Designing a minibinder against a bacterial protein-tyrosine-phosphatase

The target was a protein-tyrosine-phosphatase from Alphaproteobacteria, or possibly one domain of it: MFEIAAVPLERGTLGVAPLPGHESSLATDVETIRDWGAAAVVSMTPTEEMQRLGAQDLPIALDAAGIIWHALPITDFGAPQAASDAQWANLSRALHAELDAGRKVLLHCRGGRGRSGMVALRLMVERGVDPASALAELRTLRPGAVETEAQLAWATAGVP

The starting design was a 64-residue minibinder: METYEEQVKRIEKEIDEIYDAMMIIVVLMQKGINPEELKKVFDFLFEEYQKLEKKLEKLIKENQ

Predicted complex (target, then binder):
Amino acid sequence: MFEIAAVPLERGTLGVAPLPGHESSLATDVETIRDWGAAAVVSMTPTEEMQRLGAQDLPIALDAAGIIWHALPITDFGAPQAASDAQWANLSRALHAELDAGRKVLLHCRGGRGRSGMVALRLMVERGVDPASALAELRTLRPGAVETEAQLAWATAGVP
Amino acid sequence: METYEEQVKRIEKEIDEIYDAMMIIVVLMQKGINPEELKKVFDFLFEEYQKLEKKLEKLIKENQ
Repeated sequence: MFEIAAVPLERGTLGVAPLPGHESSLATDVETIRDWGAAAVVSMTPTEEMQRLGAQDLPIALDAAGIIWHALPITDFGAPQAASDAQWANLSRALHAELDAGRKVLLHCRGGRGRSGMVALRLMVERGVDPASALAELRTLRPGAVETEAQLAWATAGVP
Repeated sequence: METYEEQVKRIEKEIDEIYDAMMIIVVLMQKGINPEELKKVFDFLFEEYQKLEKKLEKLIKENQ
């Protein structure tokens, strides 16, 4: 069942969810995303993974619904590589702008736990939330969030 | 005779089943339930998961 785990922030809201269209219809899941009020959706599932899981049309469906789509492809159970640092810098700037405006950003991967939990944790840490507190909150809202040590390390990197 | 689409669906189901088992293990480990022993089980399932993913990737490439 497609469900969004909502993580309220001081400004804006993050959402963590599994892949839209994988276990239910894409149209229904995009309607849920729109009704939730997402301004933007970030897909951590690579294009080939989305195609295999029946979600290849997600970007088109989001565009039709007026929702900005971003790709941040990450190997399942993995974390972004150092080569992706510039891509993350640009994406996170855009996502923080959405959050600063009080808007909602949805983060998804395949299961809505590892890759999307990692990116949610990273954004929370970048916004000044204590890393241990943020991780505990995420795991309360989405059990299993942040699956690997590599994911945890990446998410907490860049704390001064 | 199993069609391409039937083969893909069967392998995807096998991957989903292994994936679900791995997620249960992750949650139990995060709760502190025998995490050292459960890590070994997770690693075993992860190897099976990777084998199935490679099998599916090869099947899709051969159909292109």

The site consisted mostly of loops. The target offered an aromatic ring at Phe77, acidic groups at Asp76 and Glu147, basic groups at Arg52, Arg110, Arg113 and Arg139, and accessible backbone from Gly144 to Val146. The binder met this surface with two helices. Its Tyr19, Met22, Met23, Phe42, Phe46 and Tyr49 gathered around target Phe77, its Asp16 and Glu53 formed salt bridges with arginines, and its Gln30 reached the stretch of backbone.

All structures and effects on binding here were a prediction model's estimates, and none was measured. Every substitution was made in the binder, each trial starting from the best design so far.

Trial 1 introduced p.Phe46Tyr, and predicted binding was essentially unchanged. Either ring rested against target Phe77 from the second helix, so the added hydroxyl seemed to bring neither benefit nor cost. The starting design was retained.

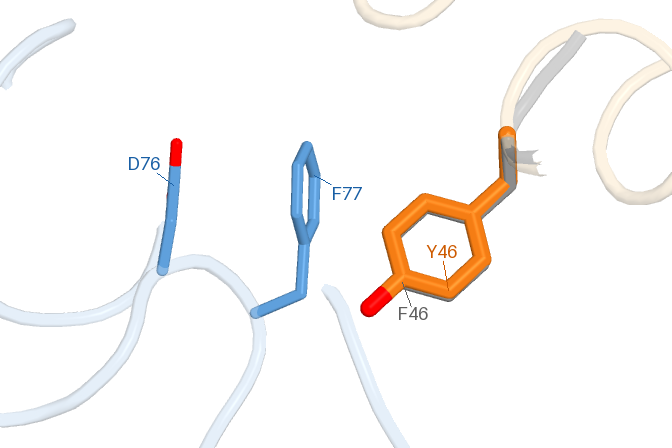
Binder p.Phe46Tyr beside target Asp76 and Phe77, with the old side chain gray, the new one orange and target residues blue. Here and below, any dashes link polar atoms that lie close in one sampled model; the text counts only contacts that most of the models share.

Trial 2 combined p.Glu12Asp and p.Tyr19Asp in the first helix, and the calculation disfavored the pair. Binder Glu12 had leaned on target Arg52, while Tyr19 had covered target Phe77, Arg110 and Gly111 and hydrogen-bonded to the glycine's backbone. The variant could not be placed reliably. Losing the broad tyrosine ring was a plausible cause, but the two effects could not be separated.

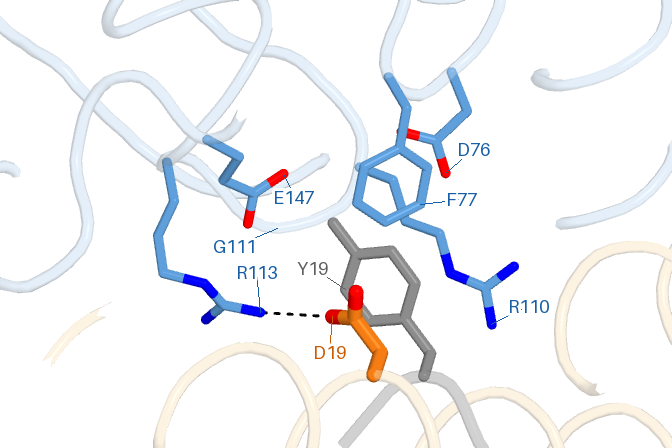
Binder p.Tyr19Asp among target residues including Phe77, Arg110 and Gly111.

In trial 3, p.Glu12Phe scored below the starting design. The ring kept the contact with target Arg52 and also reached target Leu53, so the contacts alone did not explain the decline. An acidic side chain may simply have suited this arginine-rich edge better.

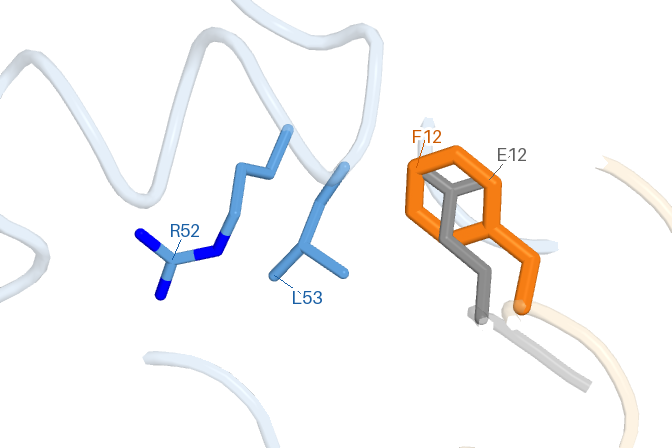
Binder p.Glu12Phe next to target Arg52 and Leu53.

Trial 4 paired p.Asp16Ala with p.Gln30Leu, and predicted binding was far weaker. Binder Asp16 had formed a salt bridge with target Arg110, and Gln30 had hydrogen-bonded to target Arg139 and the backbone of Gly144, Ala145 and Val146. Neither nonpolar replacement could supply such bonds, and no dependable arrangement emerged. Either loss might have been responsible.

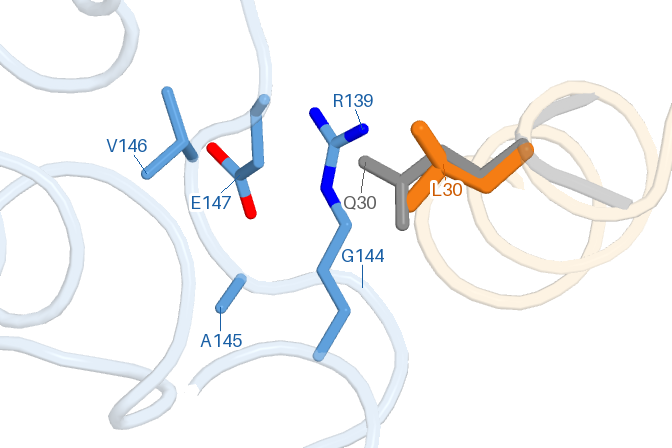
Binder p.Gln30Leu near target Arg139 and Gly144 to Glu147, with the variant laid onto the earlier design's pose.

Trial 5 made p.Gln30Glu alone, which was predicted to impair binding severely. The binder's position became uncertain, although glutamate has almost the shape of glutamine. An amide can donate hydrogen bonds to backbone carbonyls, whereas a carboxylate cannot and is costly to remove from water. The target loop from Gly144 to Val146 therefore appeared to need the neutral amide.

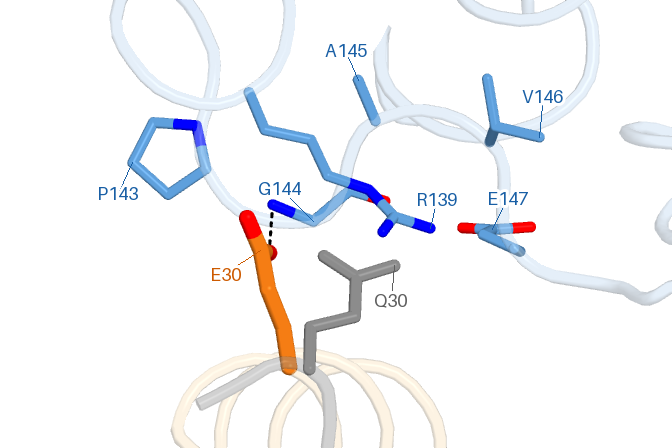
Binder p.Gln30Glu with target Arg139 and the loop from Pro143 to Glu147.

With p.Val26Asn and p.Leu56Tyr, trial 6 scored below the starting design. Binder Asn26 stayed against target Glu147 and added a hydrogen bond to the backbone of target Gly144, while Tyr56 lay on target Arg52 as leucine had. Elsewhere, binder Asp16 gained a salt bridge to that arginine, and Val27 lost touch with target Pro143. The new polar bonds were evidently not enough, perhaps because asparagine is a poor helix former, though neither substitution was tested alone.

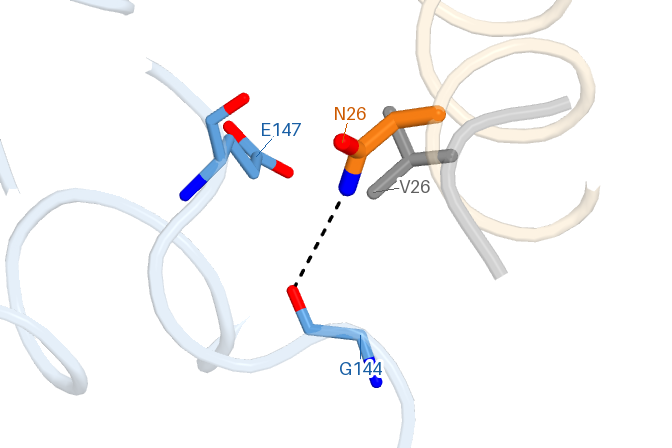
Binder p.Val26Asn beside target Gly144 and Glu147.

Trial 7 brought together p.Glu12Asp and p.Met23Ser, and predicted binding was stronger. Binder Met23 had lain against target Phe77 and Glu147, whereas the serine hydrogen-bonded to target Arg113. The shorter Asp12 gave up steady contact with target Arg52, and binder Val27 eased away from target Pro143. A small polar residue may have fitted the charged surroundings of position 23 better, but the gain belonged to the pair. Both were carried forward in the best design so far.

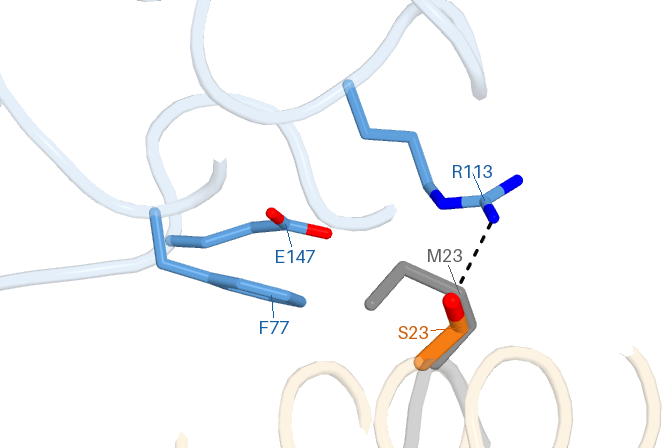
Binder p.Met23Ser among target Phe77, Arg113 and Glu147.

Trial 8 tried the reversion p.Asp12Glu with p.Glu53Arg and was disfavored by the calculation. Binder Glu53, on the second helix, had formed salt bridges with target Arg52 and Arg110. The binder now sat differently, with its Arg53 pairing with target Asp76 and Glu147 and touching Phe77, and its Glu12 pairing with target Arg110. The charge reversal probably drew the helix toward the acidic residues, into a less favorable arrangement.

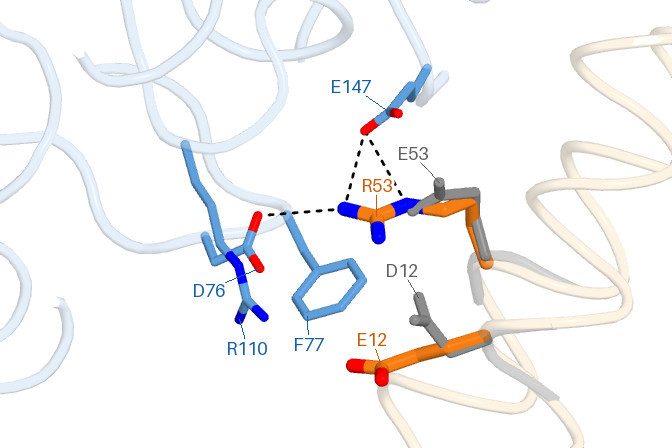
Binder p.Glu53Arg and p.Asp12Glu with target Asp76, Phe77, Arg110 and Glu147, the old binder laid onto the new pose.

Trial 9 tested p.Tyr19Asp by itself, and predicted binding weakened. The aspartate still touched target Phe77 and formed a salt bridge with target Arg110, but it lost the tyrosine's hold on Gly111 and sat close to the target's acidic Asp76 and Glu147. Reduced packing and repulsion together may have outweighed the new ion pair.

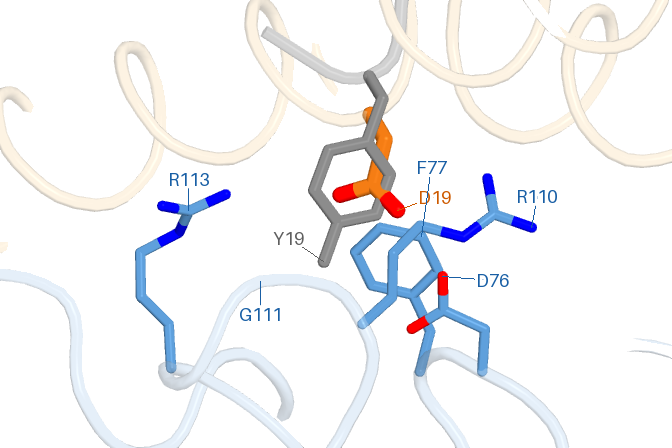
Binder p.Tyr19Asp with target Asp76, Phe77, Arg110, Gly111 and Arg113.

In trial 10, p.Val27Phe with p.Phe46Asp scored far below the best design so far. Binder Val27 had only grazed target Pro143 and Gly144, while Phe46 had formed part of the aromatic cluster around target Phe77. The variant gave no trustworthy complex. Putting a charge into that cluster seemed the likelier cause, although this trial could not establish it.

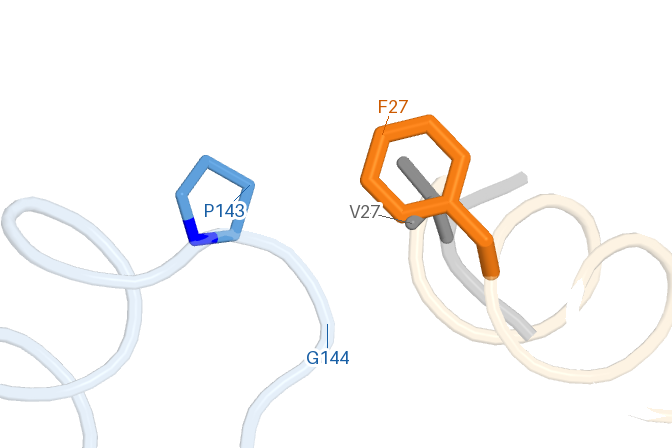
Binder p.Val27Phe near target Pro143 and Gly144.

Trial 11, p.Glu57Asp, left predicted binding about level and was not kept. Binder Glu57 had no lasting partner, and the aspartate merely brushed target Arg52, as might be expected on the fringe of the interface.

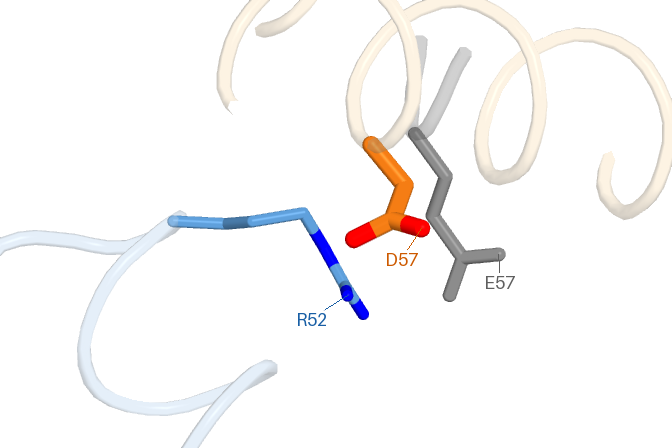
Binder p.Glu57Asp near target Arg52.

Trial 12 introduced p.Val26Tyr, which the calculation strongly disfavored. The compact valine had nestled against target Glu147, and with tyrosine there the binder could not be positioned with confidence. The large ring may have lacked room beside the target loop that binder Gln30 engaged one helical turn away.

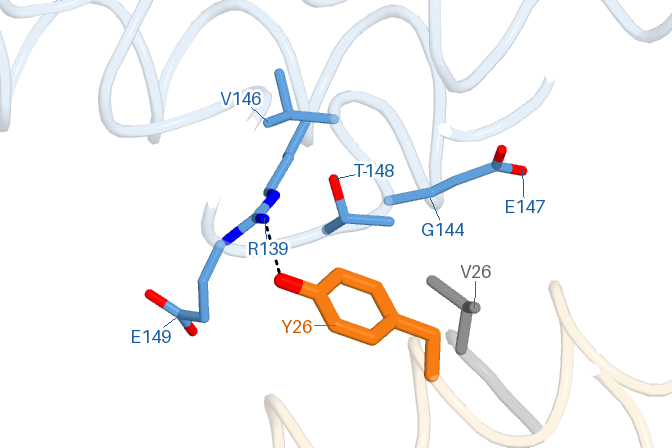
Binder p.Val26Tyr among target residues including Gly144, Glu147 and Thr148.

Trial 13 joined p.Tyr49Gly to p.Glu57Ile and was predicted to impair binding. Glycine lost the tyrosine's hydrogen bond to target Asp76 and its packing against target Phe77, while position 57 stayed unengaged. The first helix also changed partners: binder Asp12, Asp20 and Ser23 picked up target Arg52, Arg110 and Glu147, respectively, but Asp16 lost its salt bridge and Tyr19 its packing on target Arg110 and Gly111. Replacing a ring with flexible glycine plausibly did most of the harm.

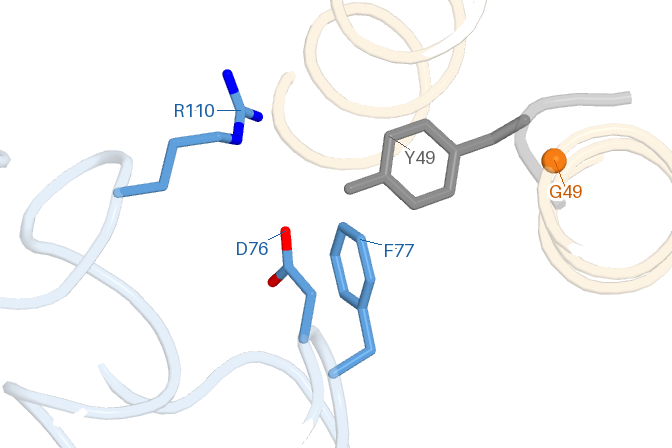
Binder p.Tyr49Gly with target Asp76, Phe77 and Arg110.

In trial 14, p.Glu57Tyr scored on a par with the best design so far, which stayed in place. Like glutamate, the tyrosine found no stable contact. Binder Glu53 lost its salt bridge to target Arg110, suggesting that this particular pairing was dispensable.

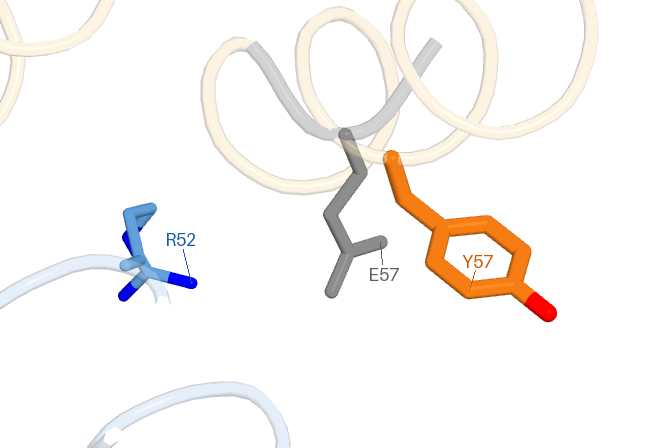
Binder p.Glu57Tyr shown with target Arg52.

Trial 15 combined p.Val26Leu and p.Gln30Glu, and predicted binding fell steeply. Binder Val26 had rested on target Glu147, and Gln30 had bonded to the target backbone from Gly144 to Val146. No reliable placement was found for the variant. Glutamate at position 30 had produced a similar result alone, so little could be concluded about the leucine.

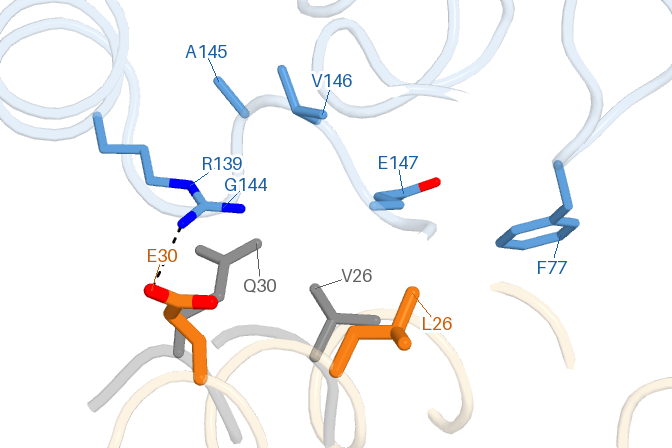
Binder p.Gln30Glu and p.Val26Leu with target Phe77, Arg139 and Gly144 to Glu147.

Trial 16 made p.Met22Lys, which was predicted to improve binding. Like methionine, lysine lay against target Phe77, but it also packed against target Glu147 and formed a salt bridge with it. Its hydrocarbon stem and charged tip apparently suited a ring flanked by acids. Binder Val8 gained contact with target Arg52, and Asp12 gained contact with target Leu53 and a backbone hydrogen bond to target Arg110. Meanwhile, binder Tyr19 left target Phe77, Tyr49 lost its hydrogen bond to target Asp76, and Glu53 its bridge to target Arg110. This became the best design so far.

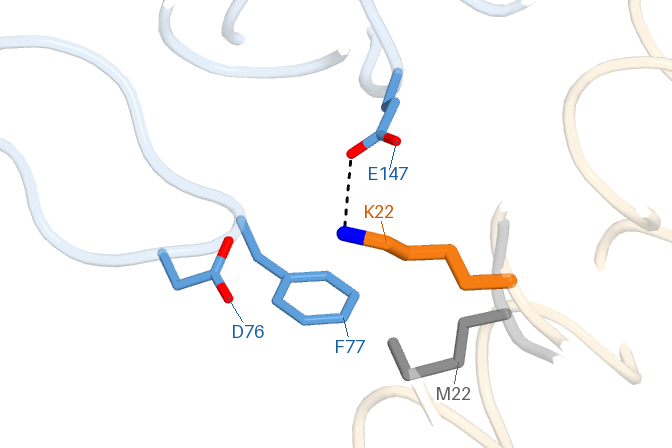
Binder p.Met22Lys among target Asp76, Phe77 and Glu147.

Trial 17 paired p.Tyr19Glu with p.Val27Phe, and the calculation favored the combination, so both were kept. By then binder Tyr19 had been hydrogen-bonding to target Asp76 and Arg115 and lying against Asp76, Arg110 and Gly111. Glutamate retained the packing on target Arg110 but brought its charge near target Asp76. Binder Phe27 rested on target Pro143, as valine had in the preceding design. These contacts did not clearly explain the gain. The ring may have covered the proline better, and nearby binder Lys22 may have made an acid at position 19 easier to accommodate than before, but neither effect was isolated.

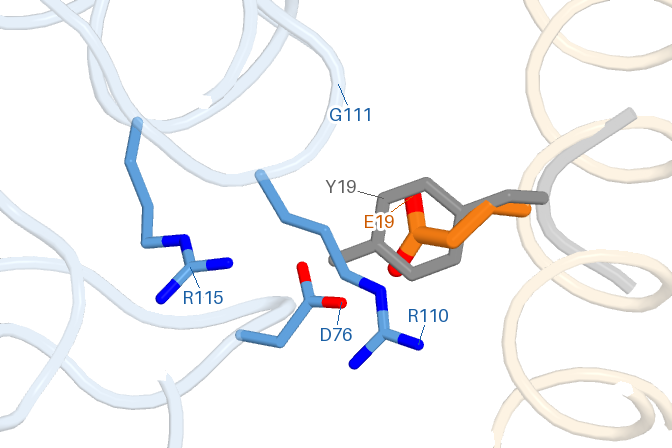
Binder p.Tyr19Glu with target Asp76, Arg110, Gly111 and Arg115.

For trial 18, with p.Gln30Glu and p.Leu45Pro, predicted binding was much weaker. Binder Gln30 had bonded to target Arg139 and the neighboring loop backbone, whereas Leu45 had only skimmed target Phe77. The modelled complex was too uncertain to interpret. Proline could have disrupted the second helix, but losing the glutamine amide was probably sufficient.

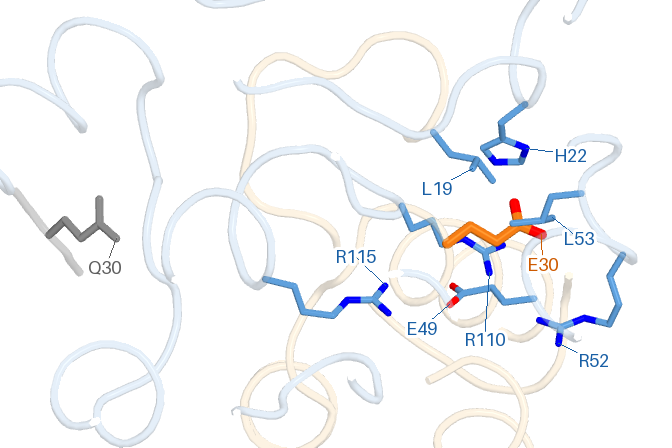
Binder p.Gln30Glu, with the variant laid onto the earlier design's pose and target residues including His22, Arg52, Arg110 and Arg115 drawn.

In trial 19, p.Asp16Ala with p.Tyr49Phe scored far below the best design so far. Binder Asp16 had made a hydrogen bond to target His22 and a salt bridge to target Arg110, which alanine scarcely reached. Binder Phe49 preserved the packing on target Asp76 and Phe77 and added Thr75, and binder Ile18 also met Phe77. However, binder Val8 left target Arg52, and Asp12 lost target Leu53 and its backbone bond to target Arg110. The pattern pointed toward the missing Asp16 carboxylate without proving it responsible.

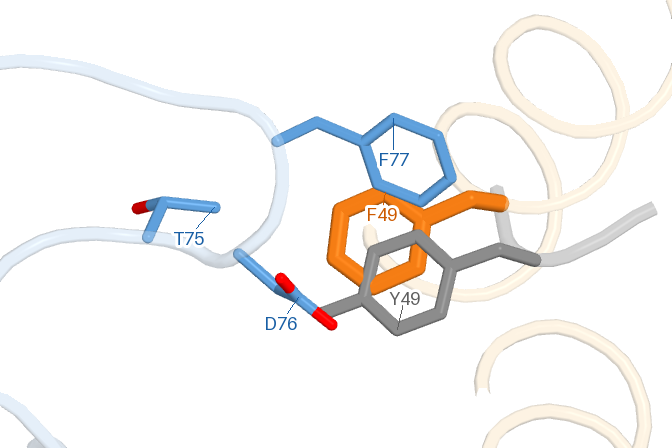
Binder p.Tyr49Phe beside target Thr75, Asp76 and Phe77.

The best design overall came from trial 17 and carried p.Glu12Asp, p.Tyr19Glu, p.Met22Lys, p.Met23Ser and p.Val27Phe, all in the first helix. Its predicted binding was far stronger than that of the starting design, and its interface was modelled with confidence.

Its sequence was: METYEEQVKRIDKEIDEIEDAKSIIVFLMQKGINPEELKKVFDFLFEEYQKLEKKLEKLIKENQ

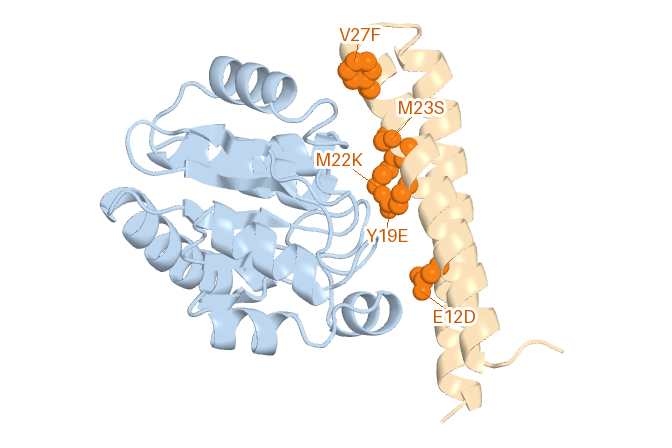
The whole final complex, with the target pale blue, the binder pale orange and side chains that differ from the start as orange spheres.

Taken together, the predictions favored a binder that matched three regions of the target. At the target loop from Pro143 to Glu147, they favored glutamine at binder position 30 to bond with the backbone and a compact valine at 26. Around target Phe77, they favored keeping aromatic rings at binder positions 46 and 49, alongside the untested Phe42, and placing lysine at 22, which in the final design bridged to target Asp76 and Glu147. Facing target Arg52 and Arg110, they favored acidic side chains, with aspartates at binder positions 12 and 16. Asp12 with Ser23, and Glu19 with Phe27, were supported only as pairs, and position 57 seemed to matter little.

The calculation argued most directly against glutamate at binder position 30 and bulky tyrosine at 26, and less strongly against phenylalanine at 12 and aspartate at 19. It also disfavored combinations that removed the acid at 16, stripped the ring from 46 or 49, or reversed the charge at 53. An extra contact alone did not ensure stronger predicted binding, and the clearest single gain came from a side chain that kept its packing while adding a charge complementary to the target.